An exposed tyrosine in a surface loop, with two basic residues just before it in the chain, is the most distinctive feature of this site on phospholipase D from a Neorhizobium species. Enzymes of this family cleave phospholipids. Every structure and every outcome described here is a computed prediction; no assay stands behind any of them.

Target sequence: MMGMRAALTFLILSAIPAFADQADVTVCFTPAQQCEPKIVEAIDGAHDTIKVQAYGFTSQPIIHALQRAAQRGVEVLAILDKTNEKRYSGATLLEAYGIPVWIDYEPAIAHNKVIIVDGHLTIGGSFNYSANAEKRNAENVTFTESKPIAARFIENWKSRLTASREFEPPASQ

Starting binder sequence: VTEEDERKMFKAAAEFHRAKQAYKASKGSPPEERARRRSEMVKARDELVRIVTEMIRKEDEEDQ

Predicted structure:
Amino acid sequence: MMGMRAALTFLILSAIPAFADQADVTVCFTPAQQCEPKIVEAIDGAHDTIKVQAYGFTSQPIIHALQRAAQRGVEVLAILDKTNEKRYSGATLLEAYGIPVWIDYEPAIAHNKVIIVDGHLTIGGSFNYSANAEKRNAENVTFTESKPIAARFIENWKSRLTASREFEPPASQ
Amino acid sequence: VTEEDERKMFKAAAEFHRAKQAYKASKGSPPEERARRRSEMVKARDELVRIVTEMIRKEDEEDQ
Repeated sequence: MMGMRAALTFLILSAIPAFADQADVTVCFTPAQQCEPKIVEAIDGAHDTIKVQAYGFTSQPIIHALQRAAQRGVEVLAILDKTNEKRYSGATLLEAYGIPVWIDYEPAIAHNKVIIVDGHLTIGGSFNYSANAEKRNAENVTFTESKPIAARFIENWKSRLTASREFEPPASQ
Repeated sequence: VTEEDERKMFKAAAEFHRAKQAYKASKGSPPEERARRRSEMVKARDELVRIVTEMIRKEDEEDQ
């Protein structure tokens, strides 16, 4: 009357914490920290794809960096706010360089300031792609190194694309 | 940005459109003709880019 082996199956309820996606993040602040050059450097380092979502889009250094990426054979695609439908805009410059541009009409404002590089680097923050953001405004720029986070931003970029219309460049008169 | 600036921009945009169409239509033409059409397209593109770039700069200065 000895030898009741109760196999007590220990259900180890490991409380695995729910983690947010892990990332290496660096930050840059204007007007003092030269953030536009850092954005340009990230674009110049691209090898495969660049996806842009922008509101203010007038920065010549950034537009020229996107043009250089396209010349290297990088797939550059941009979705811009409807304020970029002006006759003279960064949208017109991208289109002249053969870079596909769409306009996001559905929201009241397409207010993202996002560049996604090679499916692993996400550039975000408050920085409109303009000279004022670099020289006059107080802005933040985040450089987020994470494939999972970049994938989330790419999915959102694609969702905005489906609701967007191709940019039509200015017509002669 | 002035009315003259806008008129220059629309003229340059029309020139680039025409030059781009002429280059596309030159597919199958002799190499010298295709090269000439490409050169004229690039020149027209560069002029449009110059004008639009300057208009953007003027607008940025006016907003300061």

The tyrosine is the target's Y88, and the basic residues are K86 and R87. Around this loop lie helical residues of the target: Q60, I63 and H64 on one stretch, T92, L93, E95, A96 and Y97 on another. The binder is a small helical protein whose two helices supply most of the interface. In the starting model, the binder's M9 and F10 on helix 1 lie against the target's R87 and P170, while F16 meets A96 and K20 pairs with E95. On helix 2, R45 touches A96, V49 and V52 reach L93, T53 hydrogen-bonds to Q60, and M55, I56 and E59 gather around Y88. Each mutant below is compared with the incumbent, the best design up to that point.

The first mutant carries M to P at position 55, on helix 2, and is predicted to bind far more weakly than the starting design, which remains the incumbent. M55 rests its flexible, nonpolar side chain on the target's Y88. With P55 the model finds no reliable placement for the binder, so no replacement contact can be read. Proline fits poorly inside a helix because its backbone nitrogen has no hydrogen to share, and this probably disturbs the helix that carries much of the interface.

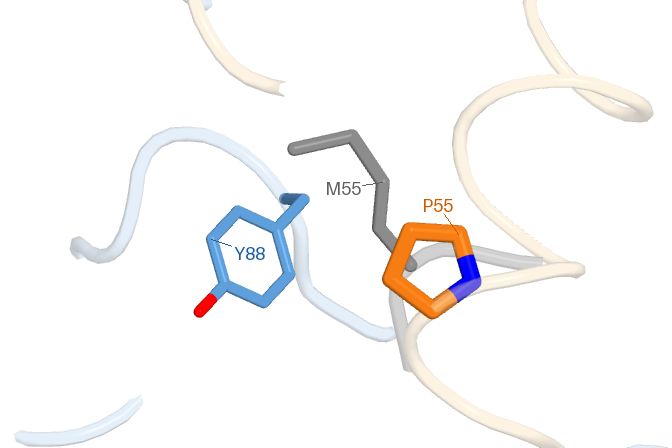
M55P, with the old side chain in gray, the new one in orange and the target's Y88 in blue; the mutant is laid onto the earlier design's pose. Only one of the repeated predictions is pictured each time, with dashes for its possible hydrogen bonds; the text follows the consensus of the predictions, so the two can differ.

The next mutation, L to Y at position 48 on helix 2, is predicted to improve binding, and the mutant becomes the incumbent. L48 has no lasting contact with the target, whereas Y48 lies against the target's A96. Nearby, the binder's I56 also picks up contact with L93. A likely reason is that the larger aromatic side chain reaches a small target residue that leucine leaves uncovered.

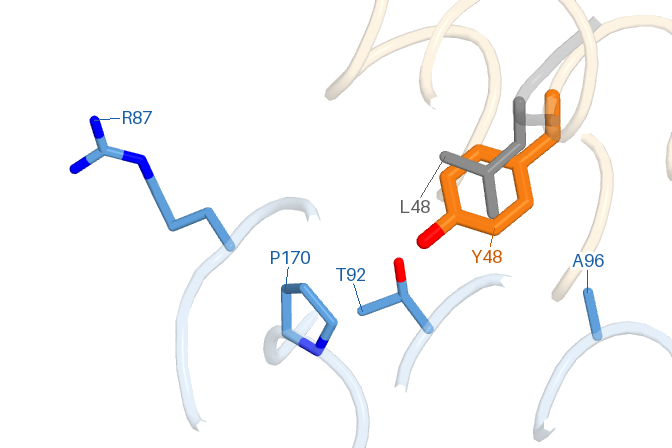
L48Y, shown with the target's R87, T92, A96 and P170.

With D to S at position 60, near the end of helix 2, predicted binding is about the same, and the incumbent stays. D60 hydrogen-bonds to the target's T58; S60 makes no lasting contact. The lost hydrogen bond therefore seems to contribute little to the prediction, perhaps because a polar pair at a surface gives up water to form.

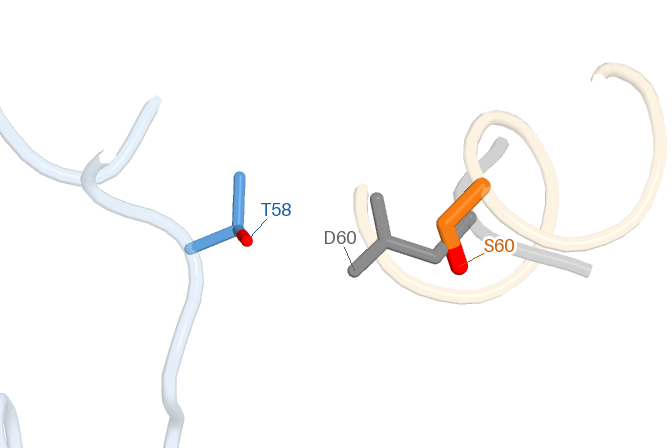
D60S, shown with the target's T58.

I to T at position 56, on helix 2, gives a mutant predicted to bind far worse, so it is set aside. I56 sits among the target's T58, Y88, S89 and L93, a mostly nonpolar role at the centre of the loop contact. T56 leaves the model without a trustworthy pose. Threonine is smaller and carries a hydroxyl, so it probably fills this spot less well and pays a cost for burying a polar group.

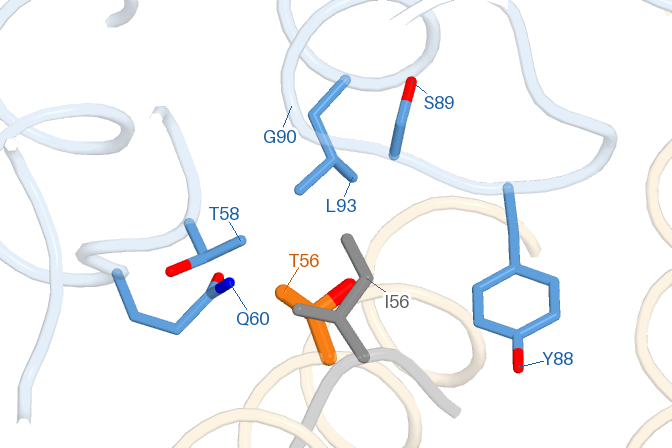
I56T, shown with the target's T58, Q60, Y88, S89, G90 and L93.

F to W at position 16, on helix 1, is likewise predicted to impair binding severely, and the incumbent is unchanged. Both F16 and W16 touch the target's A96, so the local contact survives. The differences lie elsewhere in the binder: Y48 leaves A96 and hydrogen-bonds to T92, V49 loses Y97, and I56 loses Y88. The bulkier tryptophan may push the helices slightly out of register with the target.

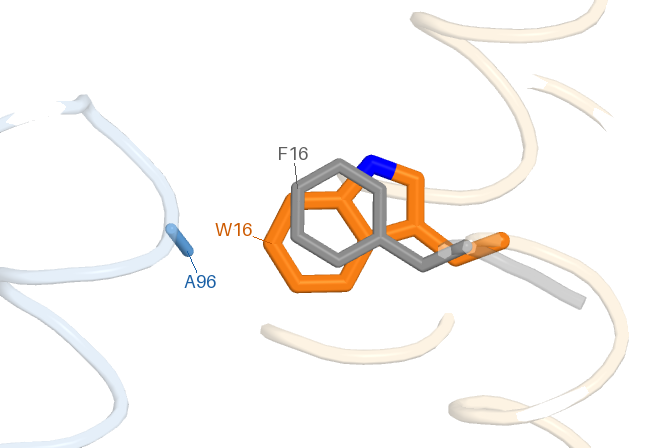
F16W, shown with the target's A96.

Replacing E with I at position 59, on helix 2, leaves predicted binding roughly level, and the incumbent is kept. E59 forms a salt bridge with the target's K86, hydrogen-bonds to Y88 and also lies against that tyrosine. I59 gives up both polar interactions but keeps the contact with Y88. Nonpolar contact with the ring may make up for the lost charge pairing.

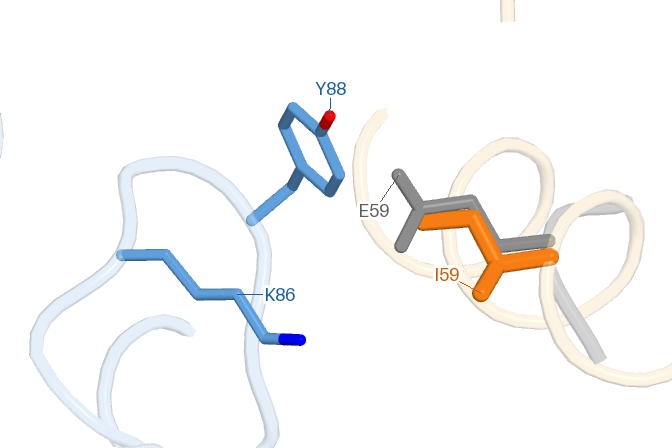
E59I, shown with the target's K86 and Y88.

The mutant with R to K at position 45, on helix 2, is predicted to bind more weakly, and it does not replace the incumbent. R45 spreads over the target's A96 and Y97; K45 keeps only a marginal contact with A96. Both side chains are positively charged, so charge alone does not account for the loss. Arginine's broad, flat end group probably covers the alanine and the tyrosine ring better than lysine's slim chain.

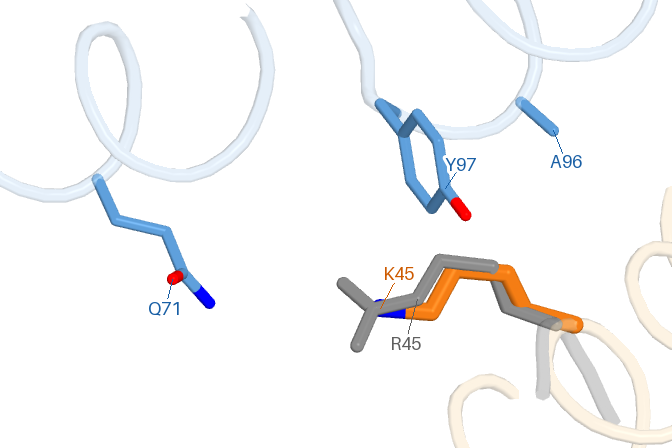
R45K, shown with the target's Q71, A96 and Y97.

Position 60 comes up again, this time with D to R, and the mutant is predicted to bind worse; the incumbent holds. The hydrogen bond from D60 to the target's T58 disappears, and R60 only grazes A131. Since serine at this position also loses that bond at no clear cost, the penalty here more likely comes from the arginine itself, through its size or its positive charge.

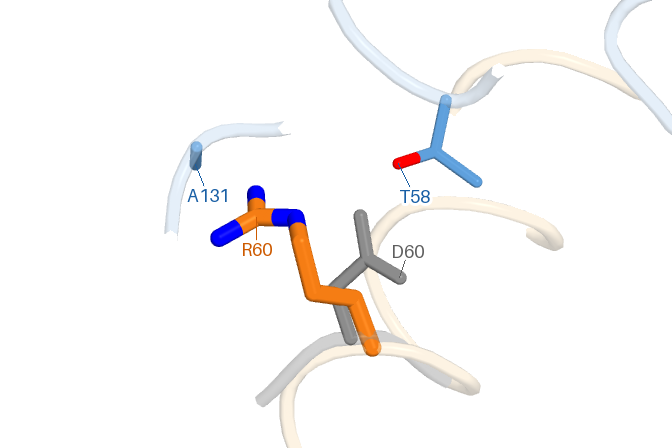
D60R, shown with the target's T58 and A131.

I to V at position 56 is predicted to impair binding, plainly but less severely than threonine does, and the incumbent is retained. V56 still touches the target's T58, Y88 and S89 but no longer reaches L93. Two gains appear elsewhere in the binder, M9 against Y88 and a hydrogen bond from D60 to the backbone of A131, yet they do not rescue the prediction. Valine is nonpolar but one carbon shorter, which suggests that reach matters here as well as greasiness.

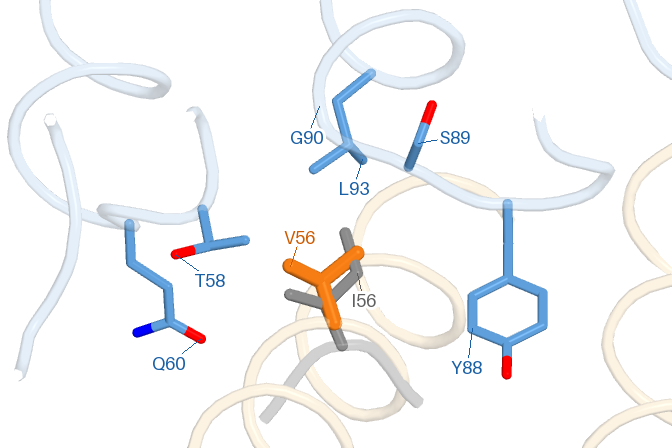
I56V, shown with the target's T58, Q60, Y88, S89, G90 and L93.

A larger side chain at the same place, I to Y at position 56, yields a mutant predicted to bind far more weakly, and the incumbent stays. The contacts of I56 with T58, Y88, S89 and L93 have no dependable counterpart, because the model does not settle on a pose for Y56. The tyrosine is probably too large for a space that isoleucine fills, and it also brings a hydroxyl.

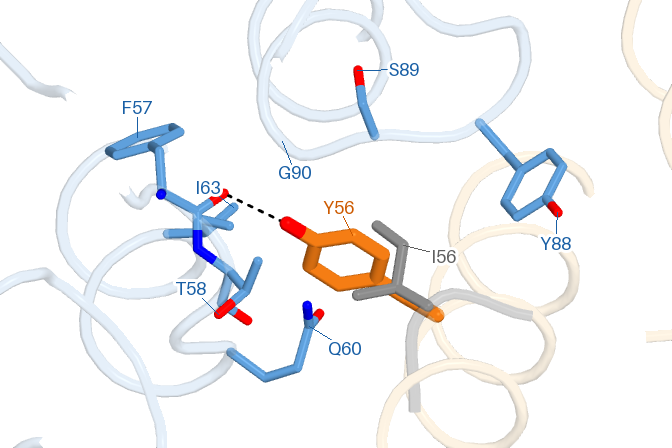
I56Y, shown with the target's F57, T58, Q60, I63, Y88, S89 and G90.

M to F at position 9, on helix 1, is predicted to make the design bind better, and this mutant becomes the new incumbent. M9 touches only the target's R87, while F9 meets R87, Y88 and P170. The binder's V52 loses its contact with Y88 in exchange. The flat aromatic ring likely suits a surface made of an arginine chain, a tyrosine ring and a proline.

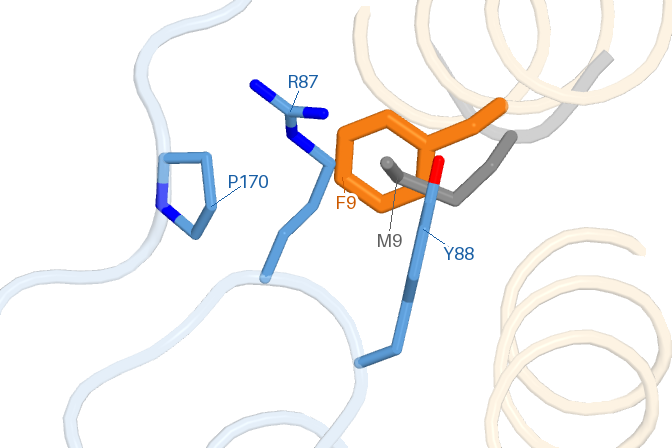
M9F, shown with the target's R87, Y88 and P170.

On helix 2, T to F at position 53 gives a mutant predicted to bind more tightly, and it takes over as the incumbent. T53 hydrogen-bonds to the target's Q60 and lies against it. F53 drops the hydrogen bond but covers Q60, I63, H64 and L93. Elsewhere V52 regains Y88, while the salt bridge from K20 to E95 and the contact of I56 with L93 are lost. A large nonpolar ring probably gains more from I63 and L93 than the small threonine gains from one hydrogen bond.

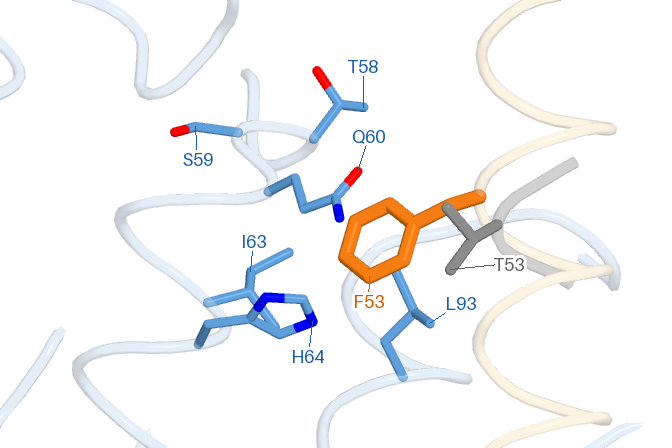
T53F, shown with the target's T58, S59, Q60, I63, H64 and L93.

F to D at position 10, on helix 1, leaves predicted binding about the same, so the incumbent is not replaced. F10 lies against the target's R87 and S172; D10 instead forms a salt bridge with R87. Around it, E6 gains a hydrogen bond to Y88, K20 pairs with E95 and Y48 hydrogen-bonds to T92, while V1 loses Y88 and both Y48 and V52 lose their packing on T92. An arginine can accept either an aromatic ring or a negative charge, which may be why the exchange comes out even.

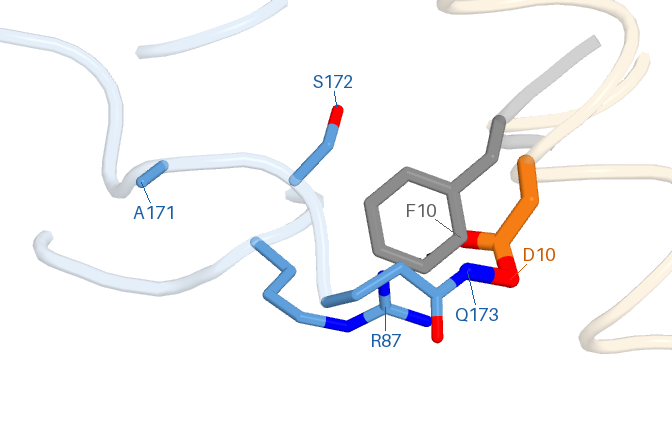
F10D, shown with the target's R87, A171, S172 and Q173.

The mutation M to F at position 41, on helix 2, makes no clear difference to predicted binding, and the incumbent is kept. Neither M41 nor F41 has a lasting contact with the target. Elsewhere the salt bridge from K20 to E95 appears and that from E6 to R87 goes. With the side chain away from the interface, a small effect is unsurprising.

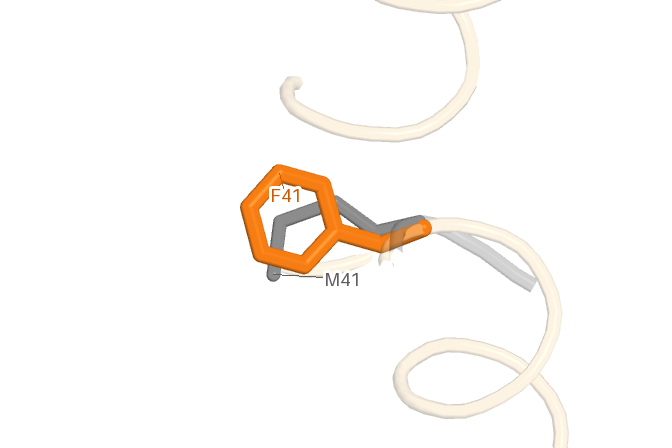
M41F, where no target residue is close enough to be drawn.

V to F at position 52, on helix 2, is predicted to impair binding badly, and the incumbent stands. V52 is a compact side chain set among the target's Y88, T92 and L93. F52 gives no pose that can be relied on. The ring is probably too bulky for this place, even though phenylalanine is accepted next door at position 53.

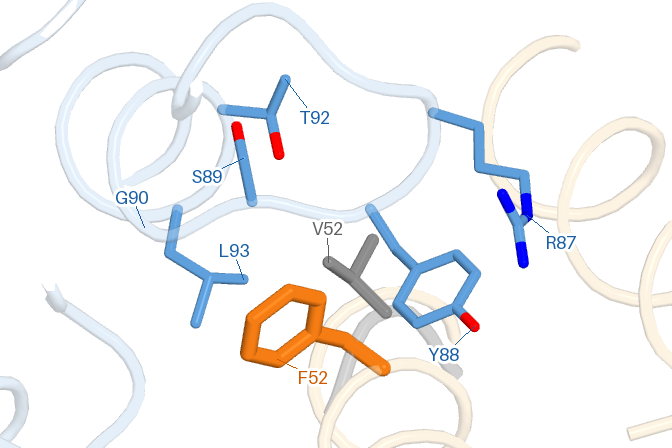
V52F, shown with the target's R87, Y88, S89, G90, T92 and L93.

R to E at position 45, on helix 2, gives a mutant predicted to bind far worse than the incumbent, which is left in place. The contacts of R45 with the target's A96 and Y97 are replaced by nothing the model can place with confidence. Glutamate is shorter and reverses the charge close to the target's own E95, so repulsion may add to the lost coverage.

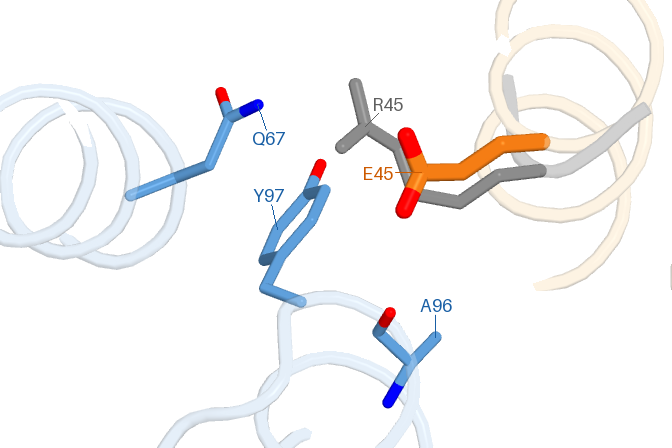
R45E, shown with the target's Q67, A96 and Y97.

The best design overall is therefore the starting sequence with L48Y, M9F and T53F, and it is predicted to bind far more tightly than the starting design.

Final binder sequence: VTEEDERKFFKAAAEFHRAKQAYKASKGSPPEERARRRSEMVKARDEYVRIVFEMIRKEDEEDQ

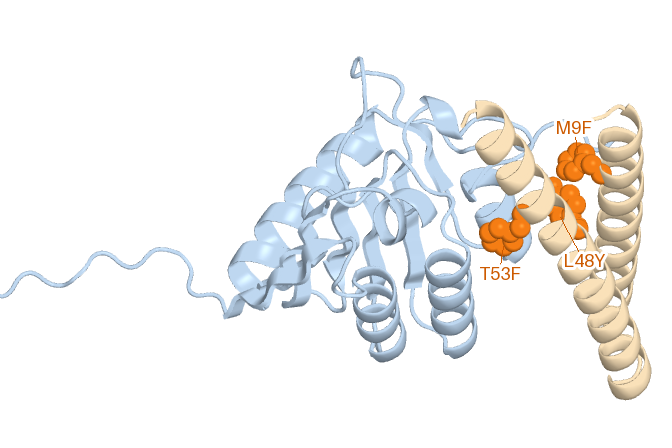
The whole final complex, with the target in pale blue, the binder in pale orange and the side chains that differ from the starting design as orange spheres.

The predictions favor a binder that surrounds the target's Y88 loop with nonpolar side chains and extends that cover along the neighbouring helices. Position 56 carries the most clearly defined demand: isoleucine is preferred there, with valine too short, threonine small and polar, and tyrosine apparently too large. Position 52 favors compact valine over phenylalanine. Aromatic rings are favored at position 9, over R87, Y88 and P170; at position 53, over Q60, I63, H64 and L93; and at position 48, beside A96. Position 16 also holds an aromatic ring, but phenylalanine is favored over the larger tryptophan. Position 45 calls for arginine, since lysine keeps the charge but loses coverage of A96 and Y97, and glutamate fares worse still.

Other positions are more forgiving. Next to R87, position 10 accepts either a ring or an acid, and at position 59 contact with Y88 seems to matter more than the salt bridge to K86. Position 60 tolerates the loss of its hydrogen bond but not an arginine, and position 41, away from the target, offers little to gain. What the predictions advise against is proline within helix 2, extra bulk where the fit is already close, and polar replacements at position 56. Each of these lessons rests on only a few substitutions, and the reasons given for them remain inferences.